# Design review: a minibinder against a Phytoplasma effector protein

The site on this Phytoplasma effector protein posed a mixed chemical problem. A row of phenylalanines ran along a helix, interspersed with charged and polar side chains. A binder had to cover the oily rings while accommodating neighbours that prefer water or a polar partner. The starting design, a 66-residue minibinder, met this surface with two helices and the loop between them.

Target sequence: MVYAGQVYSEIKKTDSSEQLFDSSETKIEFLRSKIDDLSRKRNSILKEINRIEETLSFHLKIRSKKNPNVSERNSSFLKFQISFLKEKKSFLKKNLEQINLEQIDLEIQLRKKIYSLKK

Starting binder sequence: SEEERERRRLLVRILRAQARHPRRQVRAFRDAMEETGASPETVDKFIDPLEALVDGFEAYIDSLAQ

A model of the two together, with the target as the first chain:
Amino acid sequence: MVYAGQVYSEIKKTDSSEQLFDSSETKIEFLRSKIDDLSRKRNSILKEINRIEETLSFHLKIRSKKNPNVSERNSSFLKFQISFLKEKKSFLKKNLEQINLEQIDLEIQLRKKIYSLKK
Amino acid sequence: SEEERERRRLLVRILRAQARHPRRQVRAFRDAMEETGASPETVDKFIDPLEALVDGFEAYIDSLAQ
């Protein structure tokens, strides 16, 4: 039995006639679609970073105050939450860097393809 | 006394149950990183300090159970 993923892959491997009709304009639309996908992913990551920064700001304000009612257990959980959010933010920023680099590469490819059509 | 031992056992149970939430957060973060295609080396770089914190808390709980 063929998994849905395998069937998907086999459908994508179109016959030779579809490859012959894969024009430069089709490649331009493919590149534009990939750039749009990266833009949506970037915006999602930026929203998540903003939520993390707001939560961190709140937790850091709590930690900076000495509260005699704060138990050892609550202090340990607060310490973990701050560290968790910092690591998550750092990883998301690393992802943004990769997205920016990939988009630059795709935009260069797009510009070259558009220029080649005008010649 | 038996009453002190009972209170201690209950406290340890509560603390262990509370340690499960950070463990779940760390696992979810690991899964999310792996889903992006991050290498095992990269994943461990971000996960190891968090696991160390949870491990330290659980070691403290274990010391209370002695």

All structures and outcomes came from computation, with no laboratory measurement behind them. Each step applied its edits to the best design so far, called the template, and was compared with it.

## Step 1: L15R + A38R

The predicted effect of L15R + A38R was a far looser hold on the target. Binder L15, in helix 1, had rested against target R73, and A38, in the binder's loop, against target F91. The variant could not be placed reliably. Charge repulsion near R73 and crowding at F91 were both plausible causes.

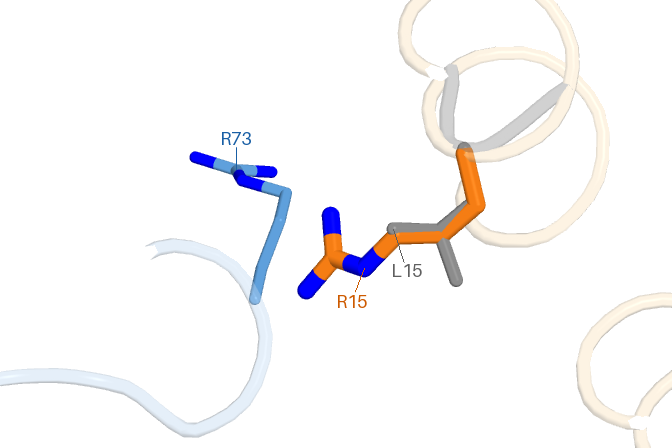
L15R beside target R73, with the variant laid onto the earlier design's pose, the old side chain gray, the new one orange and the target blue. Only one of the repeated predictions is pictured each time, with dashes for its possible hydrogen bonds; the text goes by what most predictions agree on, which may be fewer bonds.

## Step 2: M33L + F46R

Swapped into the template, M33L + F46R severely impaired predicted binding. Binder M33 and F46 had approached target F91 from different helices, with F46 also meeting target E87, S90 and K94. No dependable complex emerged. Replacing a broad ring with a flexible, charged chain may have undone this packing, although M33L could have contributed.

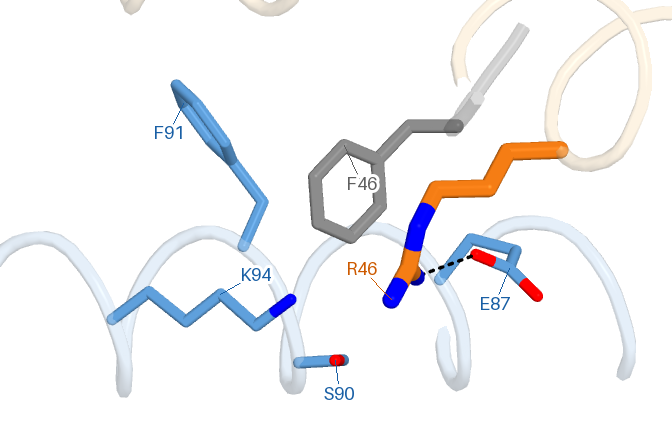
F46R with target E87, S90, F91 and K94.

## Step 3: P22W + T36L

Carrying P22W + T36L, the design was expected to be a weaker binder than the template. In binder helix 1, W22 reached the same target rings as proline, F77 and F80, while L36 firmed up a marginal contact with target F91. Elsewhere, binder Q25 lost its hydrogen bond to target Q81, and binder Q18 and L50 left F77 and F80, respectively. The bulky tryptophan may have propped the surfaces apart.

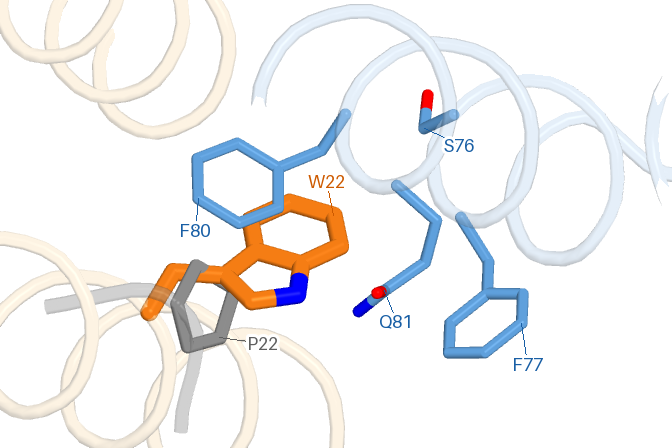
P22W with target S76, F77, F80 and Q81.

## Step 4: L15Y + L50Y + L53F

What L15Y + L50Y + L53F did to modelled binding was reduce it sharply. In binder helix 2, L50 had nestled among target F80, S83, F84 and E87, with binder L53 also against F80. Binder L15 had met target R73. Larger, rigid rings perhaps overfilled spaces that suited leucine, but there was no trustworthy pose to confirm this.

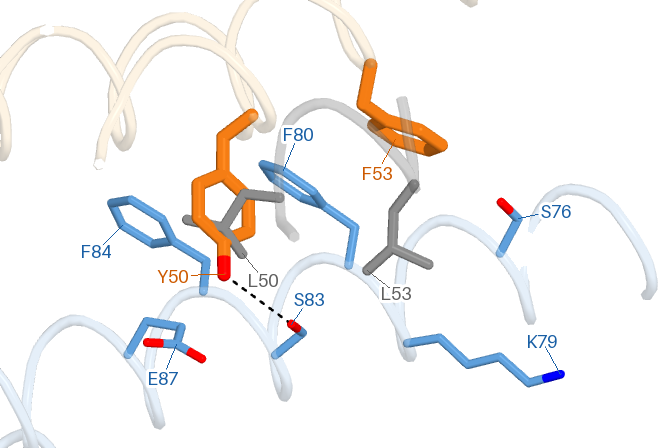
L50Y + L53F with target K79, F80, S83, F84 and E87.

## Step 5: L15M + A28G + F46R

The L15M + A28G + F46R variant was computed to bind far less strongly than the template, and its position on the target was uncertain. Binder A28 had made no consistent contact, though glycine can destabilize a helix, and L15M altered the partner of target R73. As in step 2, suspicion fell on removing the binder's F46 ring from target F91, again alongside other edits.

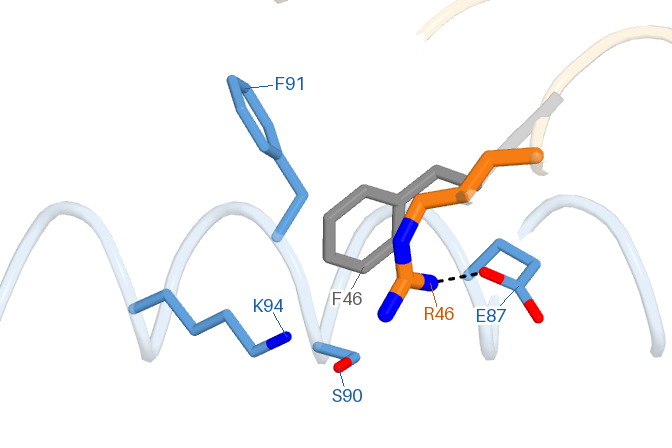
F46R beside target E87, S90, F91 and K94.

## Step 6: A32E + T36M

With A32E + T36M, the predicted hold on the target became tighter, and this variant became the template. Binder A32 had lacked a regular partner, whereas E32 formed a salt bridge with target K88. Binder T36 had only grazed target F91 and N95, whereas the longer M36 lay against both and reached target I45 and L92. Either the charge pair or the wider nonpolar cover could have supplied the gain.

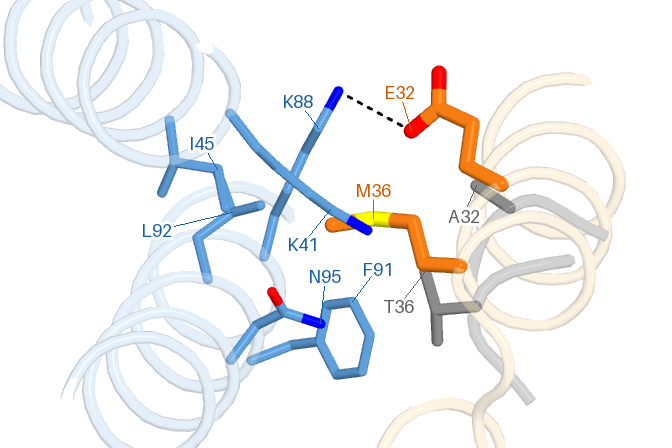
A32E + T36M with target I45, K88, F91, L92 and N95.

## Step 7: F29H + F46L

Introduced into the new template, F29H + F46L greatly impaired computed binding. Binder F29 had spanned target F84, E87, K88 and F91 from helix 1, while binder F46 covered target E87, S90 and F91 from helix 2. Histidine is more polar and leucine smaller, so both edits probably eroded this shared patch. No reliable arrangement was found.

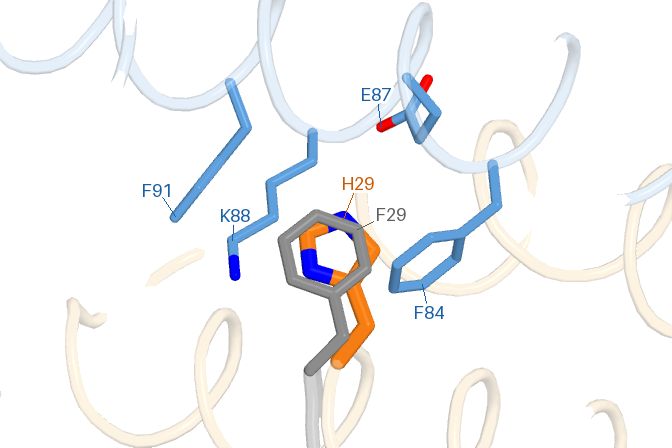
F29H with target F84, E87, K88 and F91.

## Step 8: Q18N + F46I

Bearing Q18N + F46I, the design was predicted to be a much weaker binder. Binder N18 gave up only a faint contact with target R73. Binder I46 kept target E87 but lost S90 and F91, suggesting that a short, branched side chain could not match the ring's reach, despite being hydrophobic.

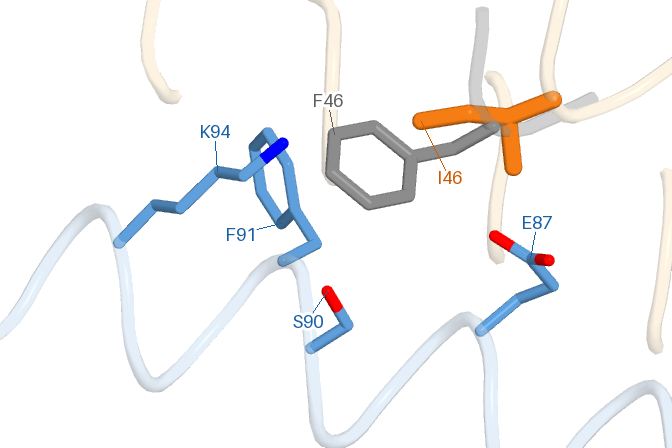
F46I with target E87, S90, F91 and K94.

## Step 9: L15R + F29L

Relative to the template, L15R + F29L reduced expected binding drastically. The edits put a positive charge on the binder near target R73 and removed the ring that had bridged target F84 and F91. Either might have been costly, and without a credible pose their effects could not be traced.

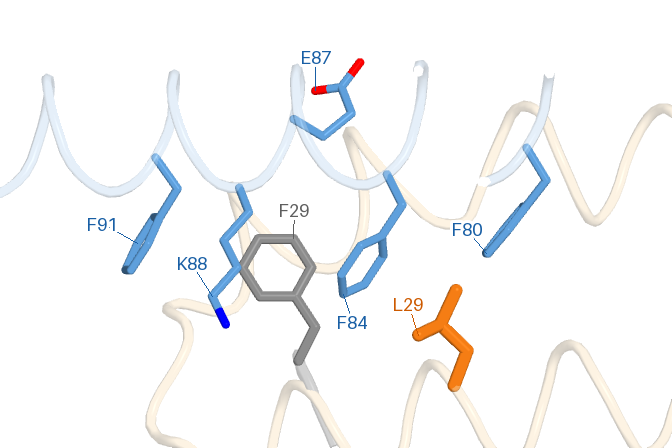
F29L, laid onto the earlier design's pose, with target F80, F84, E87, K88 and F91.

## Step 10: P22A + Y60D

The P22A + Y60D variant bound more strongly in the prediction and was carried forward as the template. Binder A22 kept target F80 and released F77, which binder H21 picked up. Binder D60 dropped the tyrosine's glancing contact with target E72. These small shifts did not clearly explain the gain, although alanine may have allowed a more regular helix 1 than proline did.

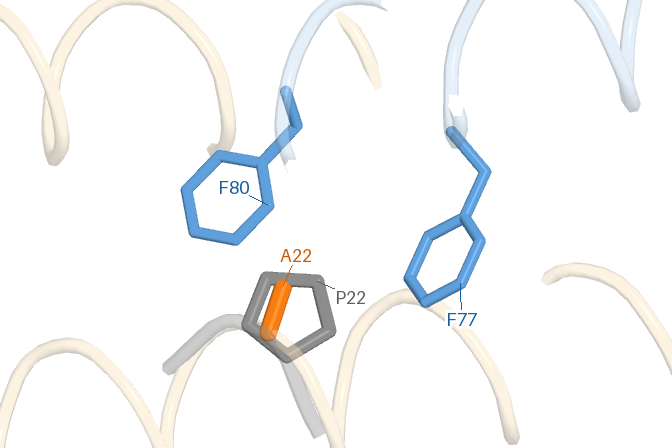
P22A with target F77 and F80.

## Step 11: H21Y + F29M

The modelled effect of H21Y + F29M was a looser hold. Binder Y21 met target F77 as histidine had. Binder M29 retained target F84, E87 and K88 but no longer reached F91. Losing that contact between rings was the likelier cause, though the edits were not separated.

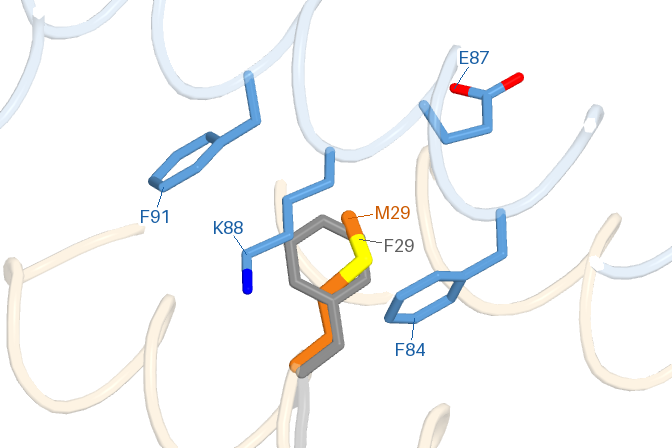
F29M with target F84, E87, K88 and F91.

## Step 12: H21L + M36N

Placed in the template, H21L + M36N left predicted binding about the same and was not kept. Binder L21 merely brushed target F77. Binder N36 surrendered methionine's packing against target I45, F91 and L92 for faint contacts with F91 and N95, and binder A38 also left F91. The contacts did not explain why this cost so little, and the result cautioned against crediting M36 alone for step 6.

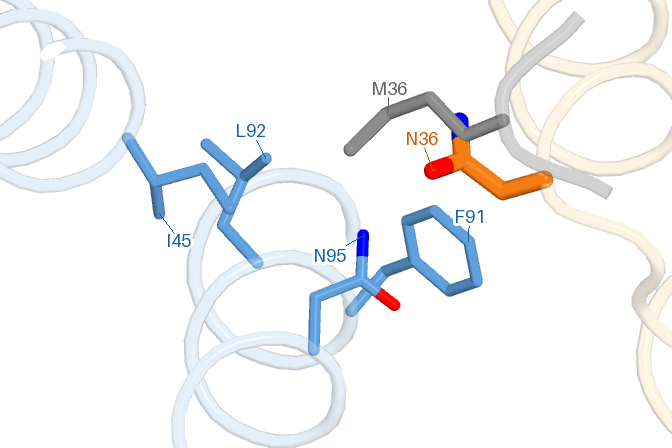
M36N with target I45, F91, L92 and N95.

## Step 13: E32Y + L50F

Carrying E32Y + L50F, the design was expected to be a weaker binder. Binder Y32 traded the salt bridge with target K88 for contact with target L92. Binder F50 kept leucine's partners, but the pose shifted: binder V26 gained target F84, while binder L11, H21 and F29 lost target R73, F77 and E87, respectively. The missing charge pair, the added bulk or both may have unseated the binder.

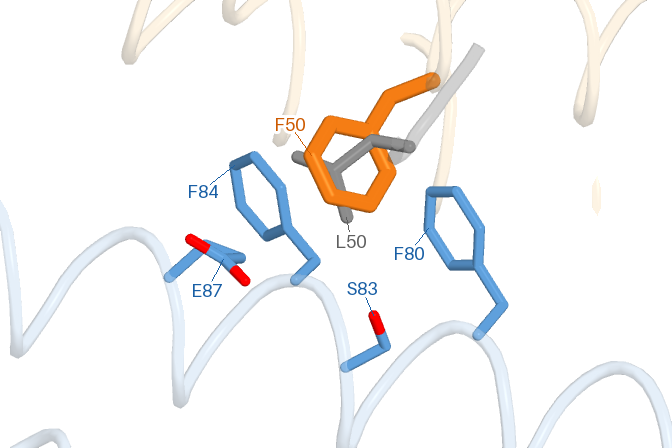
L50F with target F80, S83, F84 and E87.

## Step 14: V26Y + L50W

What V26Y + L50W did to computed binding was cut it heavily. Binder Y26 met target F84 where valine had met F80, and binder W50 retained leucine's partners. Farther along, binder F29 lost target E87, and binder M36 lost target I45 and F91. Large rings in the middle of the interface seemed to have levered this end away.

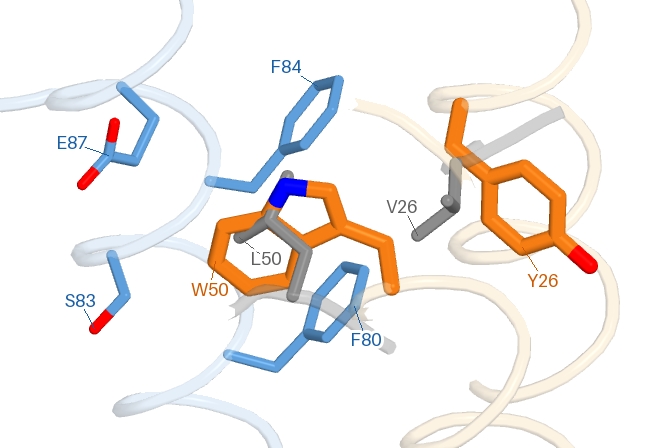
V26Y + L50W with target F80, S83, F84 and E87.

## Step 15: A22E + M33I

The A22E + M33I variant was predicted to bind less strongly than the template. Binder E22 and I33 still met target F80 and F91, respectively, but binder L11 left target R73, and binder Q18 and H21 left target F77. A carboxylate beside the target's rings may have disturbed that region, though the branched isoleucine could not be excluded.

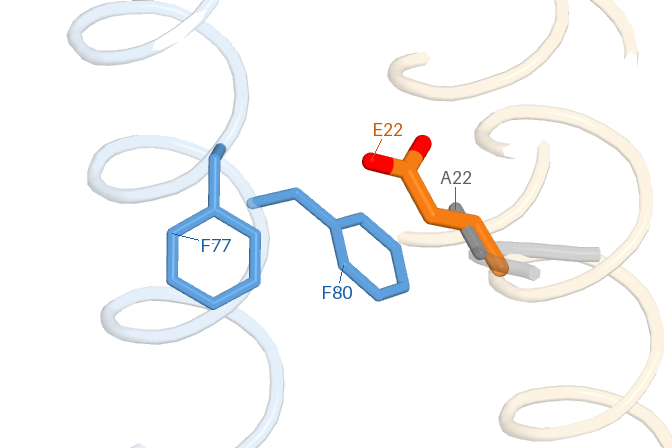
A22E with target F77 and F80.

## Step 16: L11G + Q18E + F57Q

With L11G + Q18E + F57Q, the computed hold was tighter, and all three edits entered the template. In helix 2, binder F57 had simply leaned on target S76, whereas Q57 hydrogen-bonded to both its side chain and its backbone. Binder G11 lost target R73, binder E18 only skimmed target R73 and F77, and binder H21 left F77. The new hydrogen bonds plausibly outweighed the lost packing, perhaps helped by attraction between E18 and R73.

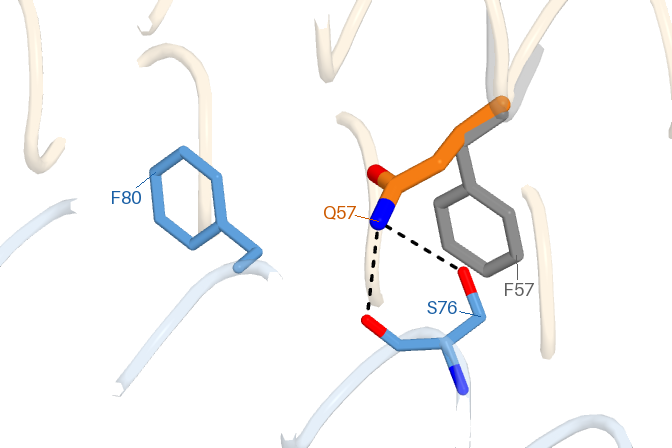
F57Q with target S76 and F80.

## Step 17: F29H + F46Y

Swapped into this template, F29H + F46Y impaired modelled binding. Binder H29 held target F84 and K88 but lost E87 and F91. Binder Y46 held target S90 and F91 but lost E87 and K94, and binder L50 left target F80. The smaller, more polar histidine appeared unable to cover the patch that phenylalanine had spanned.

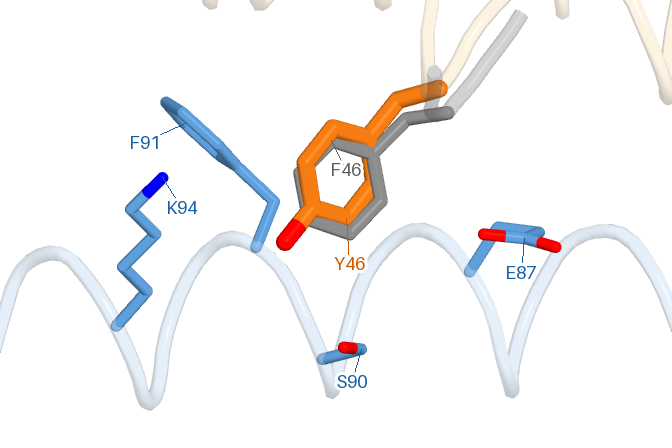
F46Y with target E87, S90, F91 and K94.

## Step 18: L15M + F46Y

Bearing L15M + F46Y, the design was predicted to bind about as well as the template, which stayed in place. Binder M15 kept target R73, binder Y46 kept target E87, S90 and F91 while losing K94, and binder L53 gained target K79. Tyrosine thus seemed an acceptable ring here. This pointed to F29H as the liability in step 17, unless L15M was masking a cost.

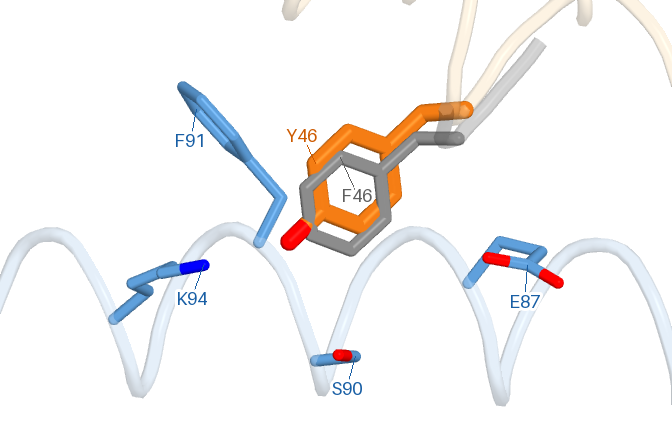
F46Y beside target E87, S90, F91 and K94.

## Step 19: L15A + M33V

Relative to the template, L15A + M33V greatly reduced predicted binding. Binder L15 had lain against target R73 and binder M33 against target F91. Shortening both may have removed support near each end of the site, but the complex was too uncertain to show this.

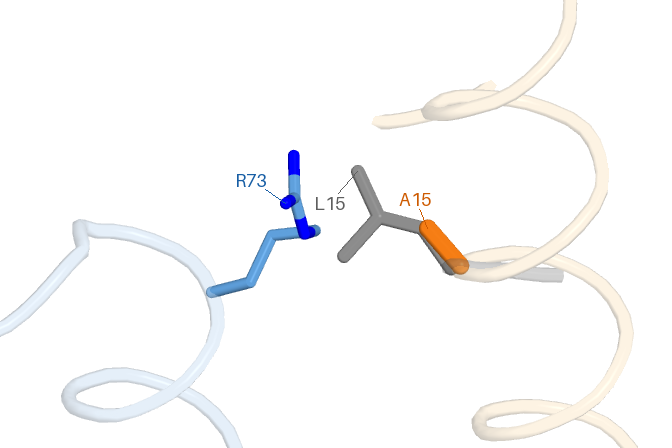
L15A, laid onto the earlier design's pose, beside target R73.

## The final design

The best design was the template from step 16, carrying L11G + Q18E + P22A + A32E + T36M + F57Q + Y60D. It was predicted to bind far better than the start, with a confidently modelled interface.

Final binder sequence: SEEERERRRLGVRILRAEARHARRQVRAFRDEMEEMGASPETVDKFIDPLEALVDGQEADIDSLAQ

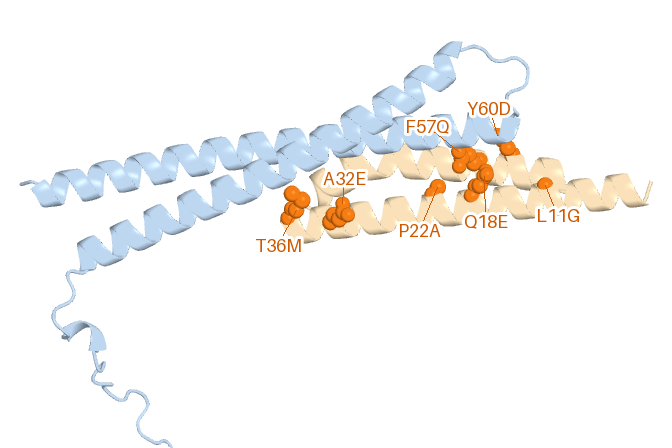
The whole final complex, with the target pale blue, the binder pale orange and side chains that differ from the start as orange spheres.

## What this target wanted from a binder

The predictions favored aromatic rings around target F91: phenylalanine at binder position 29, and phenylalanine or tyrosine at 46, supported by binder M33, A38 and T42. Around target F80 they favored compact aliphatic side chains, namely binder A22, V26, L50, L53 and V54. Leucine or methionine at binder position 15 suited target R73.

The favored design also matched the target's polar groups, pairing binder E32 with target K88, binder Q25 with target Q81 and binder Q57 with target S76. Binder M36 extended the nonpolar cover but appeared replaceable.

The predictions argued against nonaromatic residues at binder position 46, histidine, leucine or methionine at 29, large rings at 26 or 50, and bulk or charge at 22. Variants with branched residues at 33, or arginine, tyrosine or alanine at 15, also fared poorly. Because every step combined edits, these preferences remained inferences, best supported where they recurred, at binder positions 29, 46 and 50.